Substitutions in a minibinder against Tubby C 2

The target was Tubby C 2 from Corynebacterium.

Target sequence: MTTVWWRGAALEGTDAAVATVEGATITADGHRITMVSTSPASLRGVDERGQRYLLRKTSLTVARYAAECGGRPYTVRRTRGRCRDIIDARGITVATTNGHLNGELEVTVQGDCASEALVGDLLFITWALTYVDTPTRRLRY

Starting binder sequence: QIFENLYILTKKQKELFIKAYEVYQEMEEKMSYESYDDYFQIFSDKLDEFYDKVQKGEKPSEEFIKEFEKEHEKFKKKYFQ

The predicted pose of the binder on its target:
């Protein structure tokens, strides 16, 4: 179980940032994903290979979202307050998030992040959630 | 888009749903994250339940409508007085 934080435009691990955002583009080692929509109803991104990423609201409130990242589906649902489970196609919780009043998004990755695809998917989903679960970015609408 | 399936509701039920959604939106916009108390969560969950029934083409029961009205009034009293 590994905890990292979106602080401003950086995803910070124990010793160093593991991702940064400049303009609309999320950059990490081996990943480059550009946000093309940040509407809280439908957040979308595209990576450098043309792979599409979507986080779409599936409830009237912000309680439930669905993600599709390069054909890989996720359920992203509120558990309590501004906390969420990110659940993969197998029904496994791969990460949890907690949005904080200071604008940070706490990300806890469950188990081993076994693939580069999952790393990219979580980078997109958790950055997109800063537009939903943090006061800093939800004001964009 | 949220209004696509409202035709299954009576006029009174449709007005109730729309008003409740507007009240929810106003409070969601105003509340700090530390103000997400049980009343807010209960009402938002009830509103989603109402919406989910409508999206499935399911007419809400009289019991559900009475319970929803009660939670809606509790929510308004808590946050608008």
């Amino acid at each position: 179980m590994t905890t990292v934080w979106w602080r401003g435009a950086a995803l910070e691990g124990t010793d160093a940032a593991v991702a940064t955002v400049e303009g609309a583009t999320i950059t990490a080692d081996g990943h480059r994903i550009t946000m093309v929509s940040t509407s809280p109803a439908s957040l979308r991104g595209v990576d450098e290979r043309g792979q599409r990423y979507l986080l779409r609201k599936t409830s009237l409130t912000v309680a439930r979202y669905a993600a599709e990242c390069g054909g890989r589906p996720y359920t992203v649902r509120r558990t309590r307050g501004r906390c969420r489970d990110i659940i993969d196609a197998r029904g496994i919780t791969v990460a949890t998030t907690n949005g904080h009043l200071n604008g940070e998004l706490e990300v806890t990755v469950q188990g081993d992040c076994a693939s580069e695809a999952l790393v990219g998917d979580l980078l997109f989903i958790t950055w997109a959630l800063t537009y939903v679960d943090t006061p800093t970015r939800r004001l964009r609408y | 888009q949220i209004f696509e399936n409202l035709y299954i509701l009576t006029k009174k039920q449709k007005e109730l749903f729309i008003k409740a959604y507007e009240v929810y939106q106003e409070m969601e916009e105003k509340m700090s994250y530390e103000s997400y108390d049980d009343y807010f969560q209960i009402f938002s969950d009830k509103l989603d339940e109402f919406y989910d029934k409508v999206q499935k083409g399911e007419k809400p029961s009289e019991e559900f409508i009475k319970e929803f009205e009660k939670e809606h009034e509790k929510f308004k009293k808590k946050y608008f007085q």

All structures and binding effects described here came from calculation, not from experiment.

The first variant was S32L+E34K+L47H. The binder's loop residues S32 and E34 lay by the target's L101, while L47, in helix 2, packed against the target's L60. Predicted affinity fell sharply, and no reliable pose emerged. A polar histidine may have been a poor partner for leucine, though the loop substitutions could also have contributed.

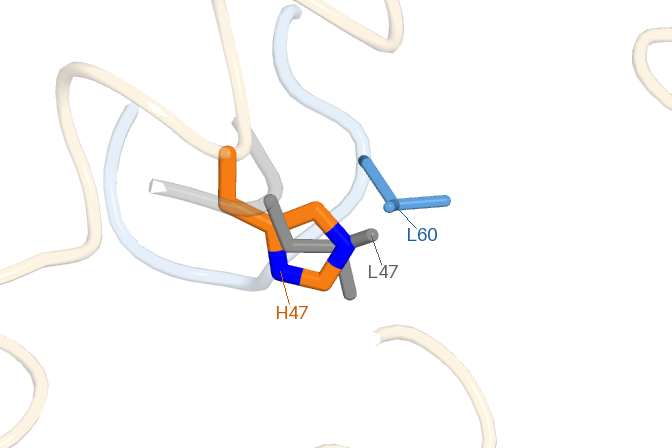
L47H near the target's L60, with the old side chain gray, the new one orange and target residues blue. Only one of the repeated predictions is pictured each time, with dashes for its possible hydrogen bonds; only those that persist from model to model count as bonds in the text.

In F17L+Y33F+E34M+D48A, F17 had touched the target's L60, Y33 its R82, L101 and D133 to P135, and E34 its L101. D48 had hydrogen-bonded to the target's backbone at L60 and T61 and to the T61 side chain. The calculation strongly disfavored this variant and could not place it with confidence. An alanine side chain cannot make those hydrogen bonds, so D48A was a plausible cause.

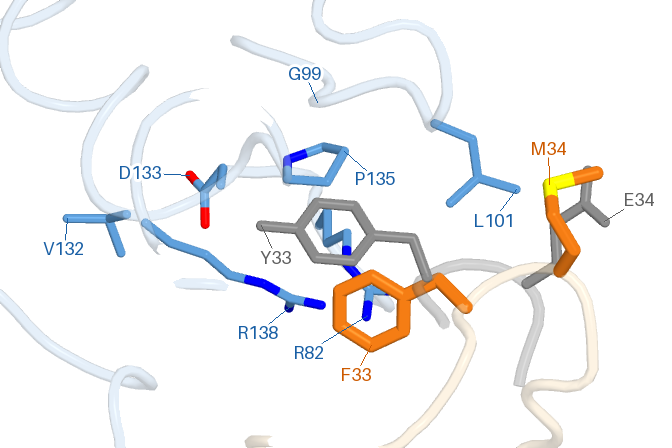
Y33F and E34M, laid onto the parent's pose, near the target's R82, L101 and P135.

Next came M31K+S32L+D45E+D48T. M31 and S32 had grazed the target's R82, D45 had formed a salt bridge with its R78, and D48 had held its L60 and T61. This was expected to be a much weaker binder, with no dependable pose. Threonine is uncharged and branches close to the backbone, so it probably could not stand in for aspartate at 48.

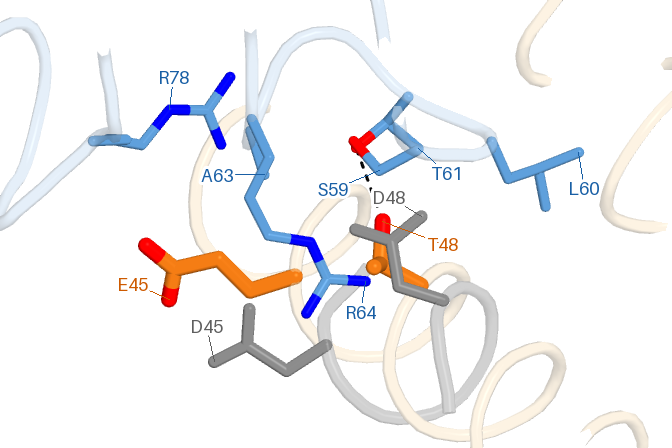
D48T and D45E with the target's L60, T61 and R78.

T10S+Y33F+E34K altered T10, which had no lasting target contact, along with the two loop residues resting on the target's L101. Predicted binding was essentially unchanged. F33 lost the hydrogen bonds to the target's D133 and T134 but kept much of the packing and bonded to its R82 through the backbone. The tyrosine hydroxyl thus seemed dispensable, and E34K now looked an unlikely culprit in the first variant.

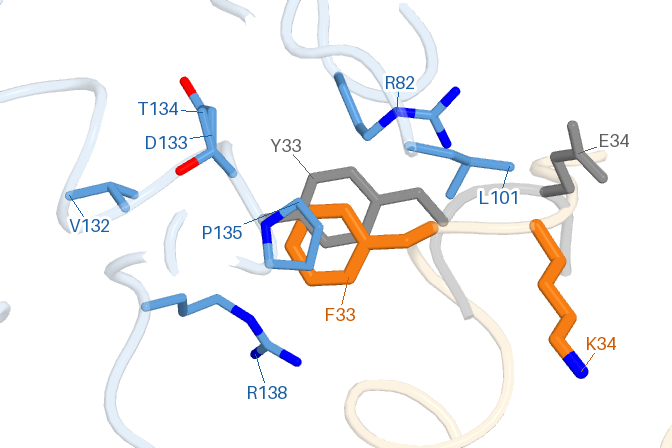
Y33F and E34K beside the target's R82, L101 and P135.

A20G+S32P+Y33F+D48N changed the noncontacting A20, the peripheral S32, Y33 by the target's R82, and D48 at its L60 and T61. By the score it was far inferior. N48 kept the hydrogen bonds, and helix 1 gained contacts with the target's R82 and Y141, but helix 2 lost its bonds to the target's R78 and G81. The missing charge at 48 may have mattered, as may glycine's tendency to destabilize a helix.

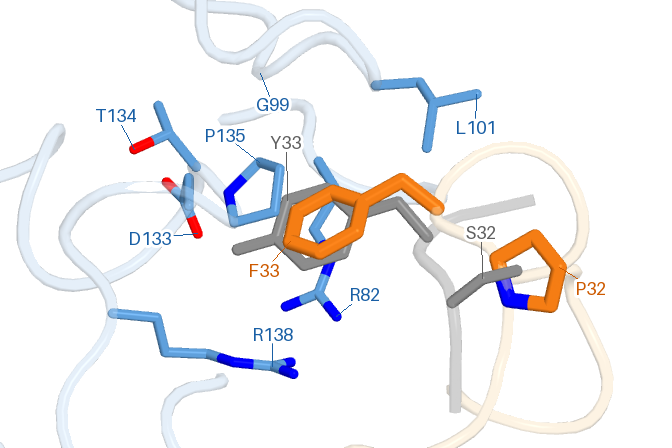
Y33F and S32P near the target's R82, L101 and D133.

Before Y24F+Q41L+D52Q, Y24 had packed on the target's T61, Q41 had hydrogen-bonded to its G81 backbone, and D52 had paired with its R64. Predicted affinity dropped steeply, and the pose became uncertain. Leucine cannot supply that hydrogen bond, nor glutamine a salt bridge, so the lost polar groups were a likely explanation.

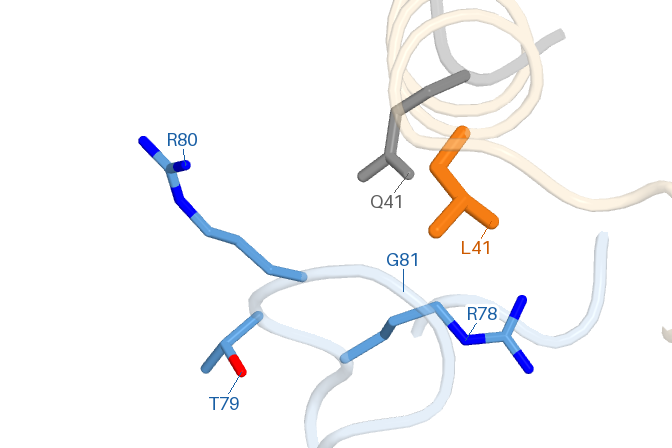
Q41L beside the target's R78, R80 and G81.

E34R+L47Q replaced the residues that packed on the target's L101 and L60, respectively. The calculation disfavored the pair. Both new side chains only brushed the target. Since position 34 had already tolerated a positive charge, the loss of hydrophobic packing at 47 was the more likely cause.

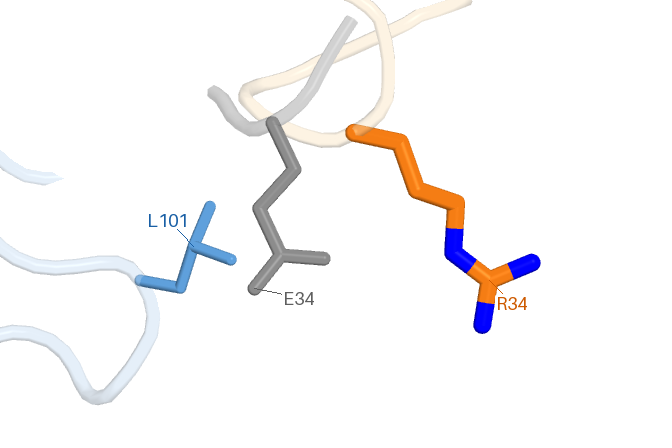
E34R next to the target's L101.

F17V+E28D+D48E involved F17 on the target's L60, E28 at the fringe of its V62 and R138, and the hydrogen-bonding D48. Predicted binding was reduced. E48 kept its bonds and D28 formed salt bridges with the target's R78 and R138, but V17 no longer reached L60, and Q41 and D45 let go of the target's G81 and R78. The new ion pairs apparently did not make up for those losses.

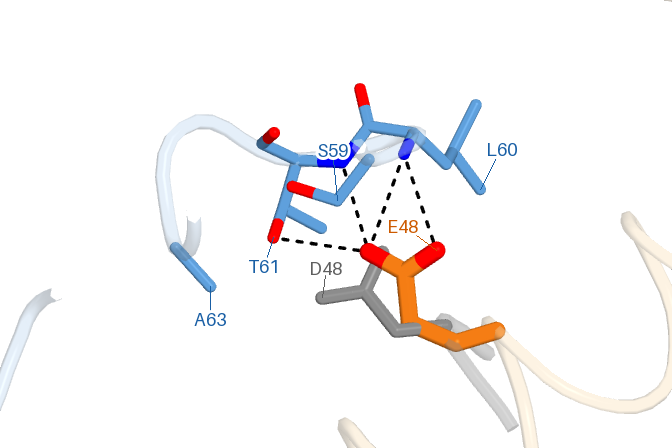
D48E with the target's S59, L60, T61 and A63.

Y33W+E34F put larger rings where the binder's loop met the target's R82, L101 and P135. Predicted affinity stayed about level. W33 covered much the same surface as tyrosine, while F34 only skimmed the target's R82. Extra bulk seemed to offer little here.

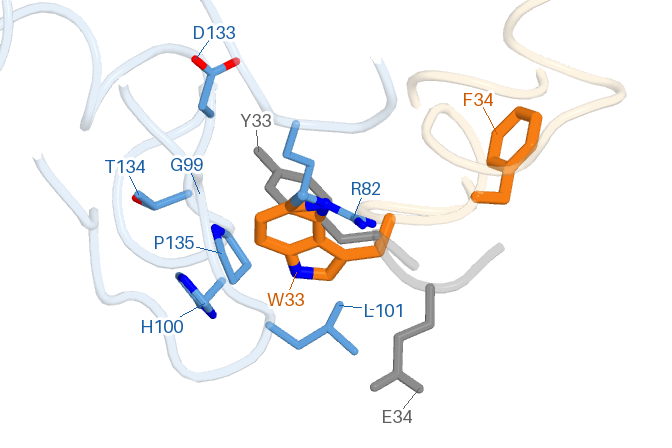
Y33W and E34F near the target's R82, L101 and P135.

In Y21F+S32P+Y33D+Y51R, Y21 and Y51 had both touched the target's L60, while S32 and Y33 lay by its R82 and L101. The variant was inferior by the score. F21 and R51 still packed on L60, and D33 traded most of its packing for a salt bridge with R82. One possibility was that arginine at 51 was unwelcome near the target's R64, but the contacts did not settle the cause.

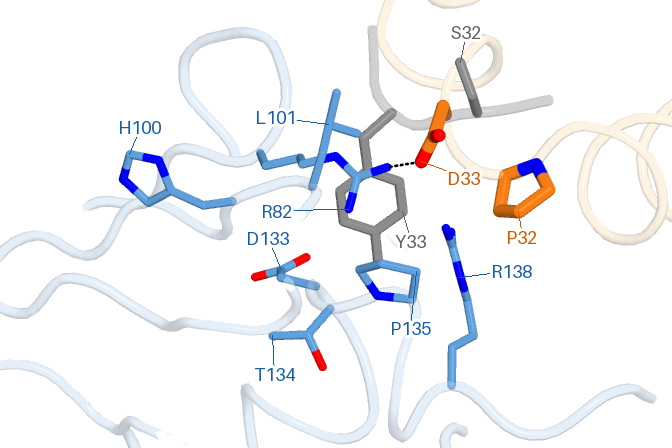
Y33D and S32P near the target's R82, L101 and P135.

E28M+S32P+S44E changed two residues that scarcely met the target, plus S44, which had hydrogen-bonded to its R78. Predicted affinity rose, and this variant became the parent. E44 formed a salt bridge with R78 and packed on the target's T61, while Q41 gained packing on its R78 and G81. M28 made little contact and P32 had no steady partner, so the longer, acidic side chain at 44 was the likeliest contributor, though it was not tested alone.

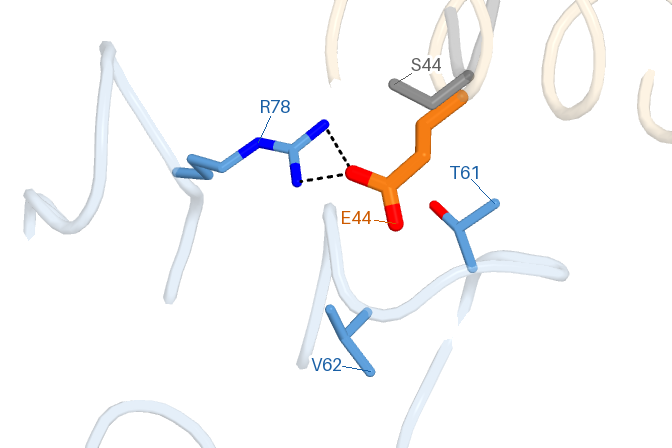
S44E with the target's T61, V62 and R78.

Q41D+E44A was made on this parent, in which Q41 touched the target's R78 and G81 and E44 paired with R78. The calculation showed no real preference. A44 still packed on the target's T61, and D41 formed a salt bridge with R78 while keeping the bond to G81. Moving the acid one helical turn may have preserved what the arginine needed.

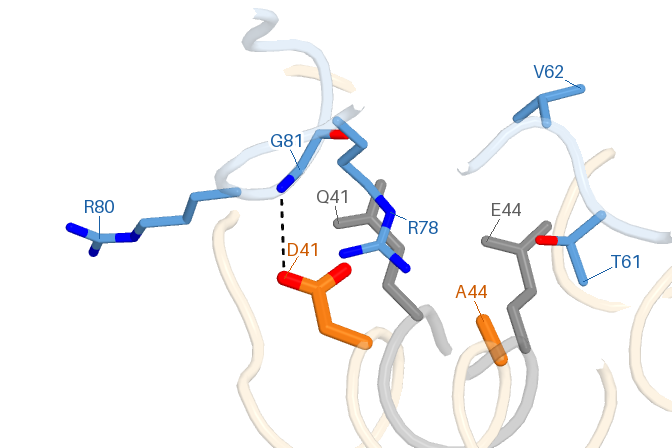
Q41D and E44A around the target's T61, R78 and G81.

K30A+Q41R+E44M+D52P replaced the noncontacting K30, Q41 by the target's G81, and the acids paired with its R78 and R64. Predicted binding was greatly reduced, leaving no trustworthy pose. Two favorable charges were gone, a positive one had been added near R78, and proline could have distorted helix 2. Any of these might have been responsible.

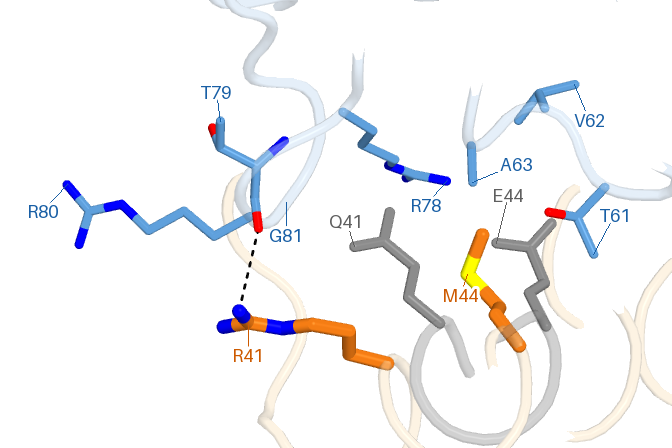
E44M and Q41R near the target's T61, R78 and G81.

In M28Y+Y51H, M28 had only grazed the target's R138, and Y51 had packed on its L60. The calculation favored this variant, making it the parent. Y28 packed on the target's V62 and R138 and made a backbone hydrogen bond to R138, Q25 and E29 gained contacts with its Y141, and H51 stayed on L60. The broader contact along helix 1 may have helped, although the two substitutions were not separated.

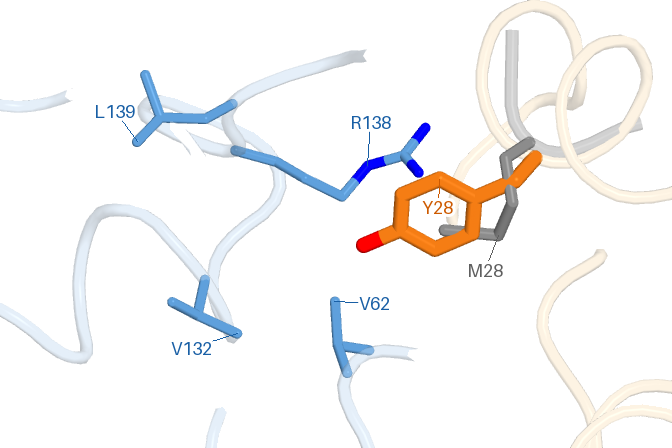
M28Y beside the target's V62 and R138.

Y28M+Y33A+E71L+F80L removed the ring on the target's V62 and R138 and the ring spanning its R82, L101 and P135. The binder's E71 and F80 had no regular target contacts. The result was expected to be a stronger binder and was carried forward. M28 again made only light contact, but A33 touched the target's P135 and bonded to its R82 through the backbone, Y36 packed on R82, and D38 hydrogen-bonded to the target's G81. A small residue at 33 may have let the loop settle differently, though the distant substitutions could also have acted through the fold. Tyrosine at 28 was evidently not required.

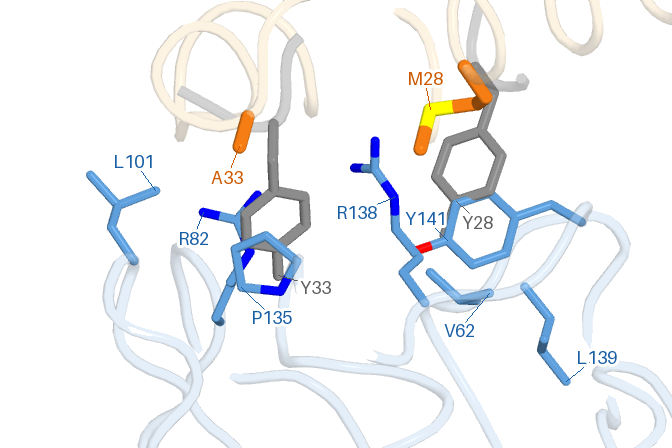
Y33A and Y28M with the target's R82, P135 and R138.

F17M+A33L+E34D+Q41A altered F17 on the target's L60, A33 on its P135, E34 near its L101, and Q41 at its R78 and G81. Predicted affinity fell a long way. L33 and D34 packed on L101, but M17 and A41 had no stable contacts, and the bonds from D38 to G81 and from D45 to R78 disappeared. Added loop packing apparently could not replace contacts at L60 and R78.

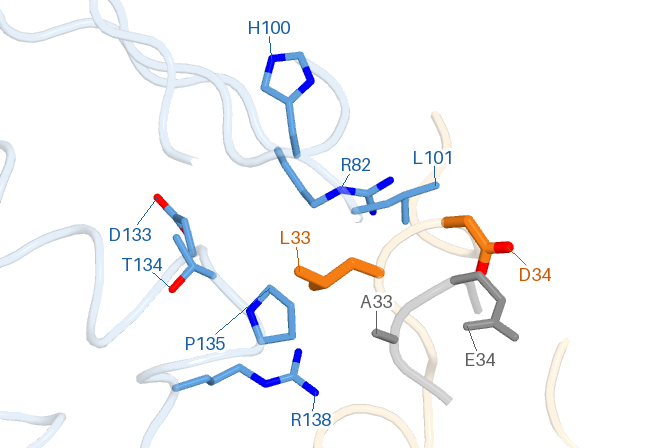
A33L and E34D near the target's R82, L101 and P135.

None of the residues replaced in M27L+M31S+F40L had been in steady contact with the target. The variant was far inferior by the score. The new side chains made no such contact either, and only the bond from D38 to the target's G81 was lost, which hardly explained so large a drop. These hydrophobic residues may have supported the binder's own fold.

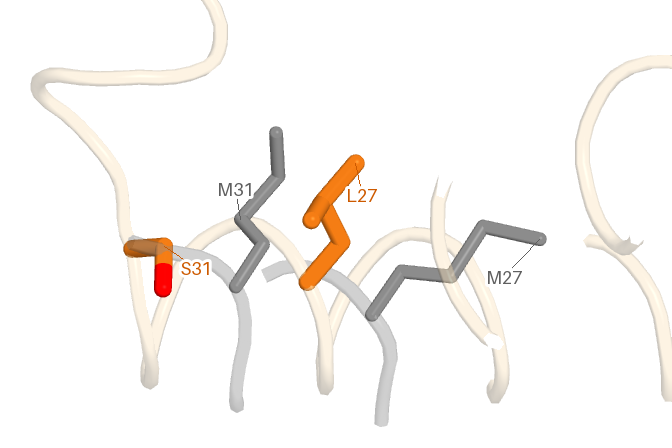
M31S and M27L, with no target residue close enough to be drawn.

Y36H+Q41R+E44V+H51F changed three residues that engaged the target's R78, together with H51 on its L60. It was strongly disfavored by the calculation, which found no convincing pose. As in the earlier Q41R variant, a positive charge arrived near R78 just as the acid at 44 left, suggesting electrostatic repulsion.

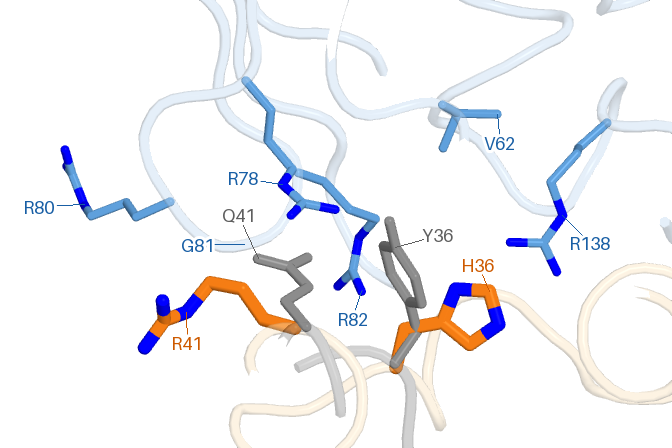
Q41R and Y36H near the target's R78, G81 and R82.

F40L+Q41D+F64Q replaced Q41, at the target's R78 and G81, and two binder phenylalanines with no persistent target contact. A much weaker binder was predicted. D41 paired with R78 and kept the G81 bond, but A33 lost the target's R82 and P135, and Y36 lost its bond to R78. Because Q41D had been tolerated alongside E44A, suspicion fell on the phenylalanines, which may have braced the fold. Both variants carrying F40L had fared poorly.

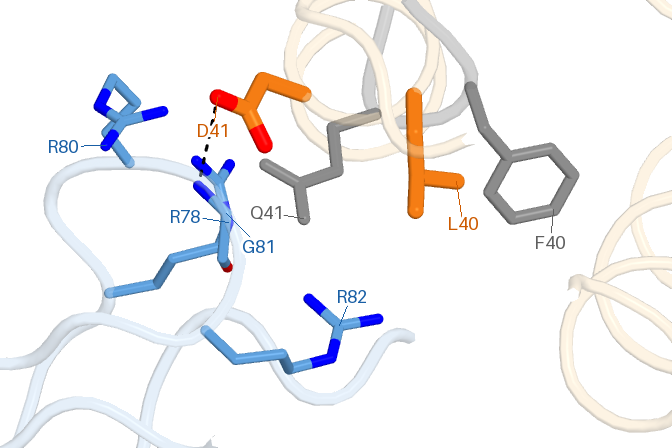
Q41D and F40L with the target's R78, R80, G81 and R82.

The best design overall was the parent produced by Y28M+Y33A+E71L+F80L. It differed from the start by E28M+S32P+Y33A+S44E+Y51H+E71L+F80L, had a confidently modelled interface, and was expected to be a far stronger binder.

Final binder sequence: QIFENLYILTKKQKELFIKAYEVYQEMMEKMPAESYDDYFQIFEDKLDEFHDKVQKGEKPSEEFIKEFEKLHEKFKKKYLQ

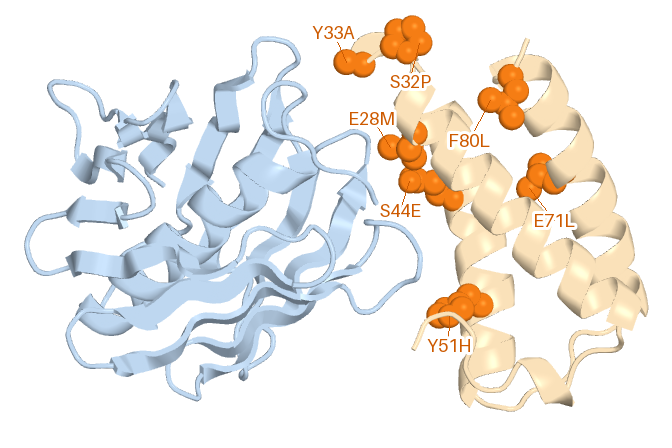
The final complex, with the target pale blue, the binder pale orange and side chains that differ from the start as orange spheres.

Taken together, the predictions favored a binder that surrounded the target's L60 with hydrophobic and ring side chains, here I2, F17, Y21, L47 and H51, while Y24 packed on the target's T61 and D48 hydrogen-bonded to its L60 and T61. They also favored acids facing the target's arginines, with E44 and D45 at R78 and D52 at R64. Hydrogen-bonding side chains at binder positions 36, 38 and 41 completed the contacts with the target's R78 and G81, and Q25 reached its Y141. Loop position 33 needed no ring, and alanine served in the best design.

Most of these preferences were inferred from combined substitutions. With that caveat, the predictions argued against replacing D48 or D52, shrinking F17, making position 47 polar, putting arginine or a nonpolar residue at 41, and disturbing likely supporting residues such as F40, even where they did not touch the target.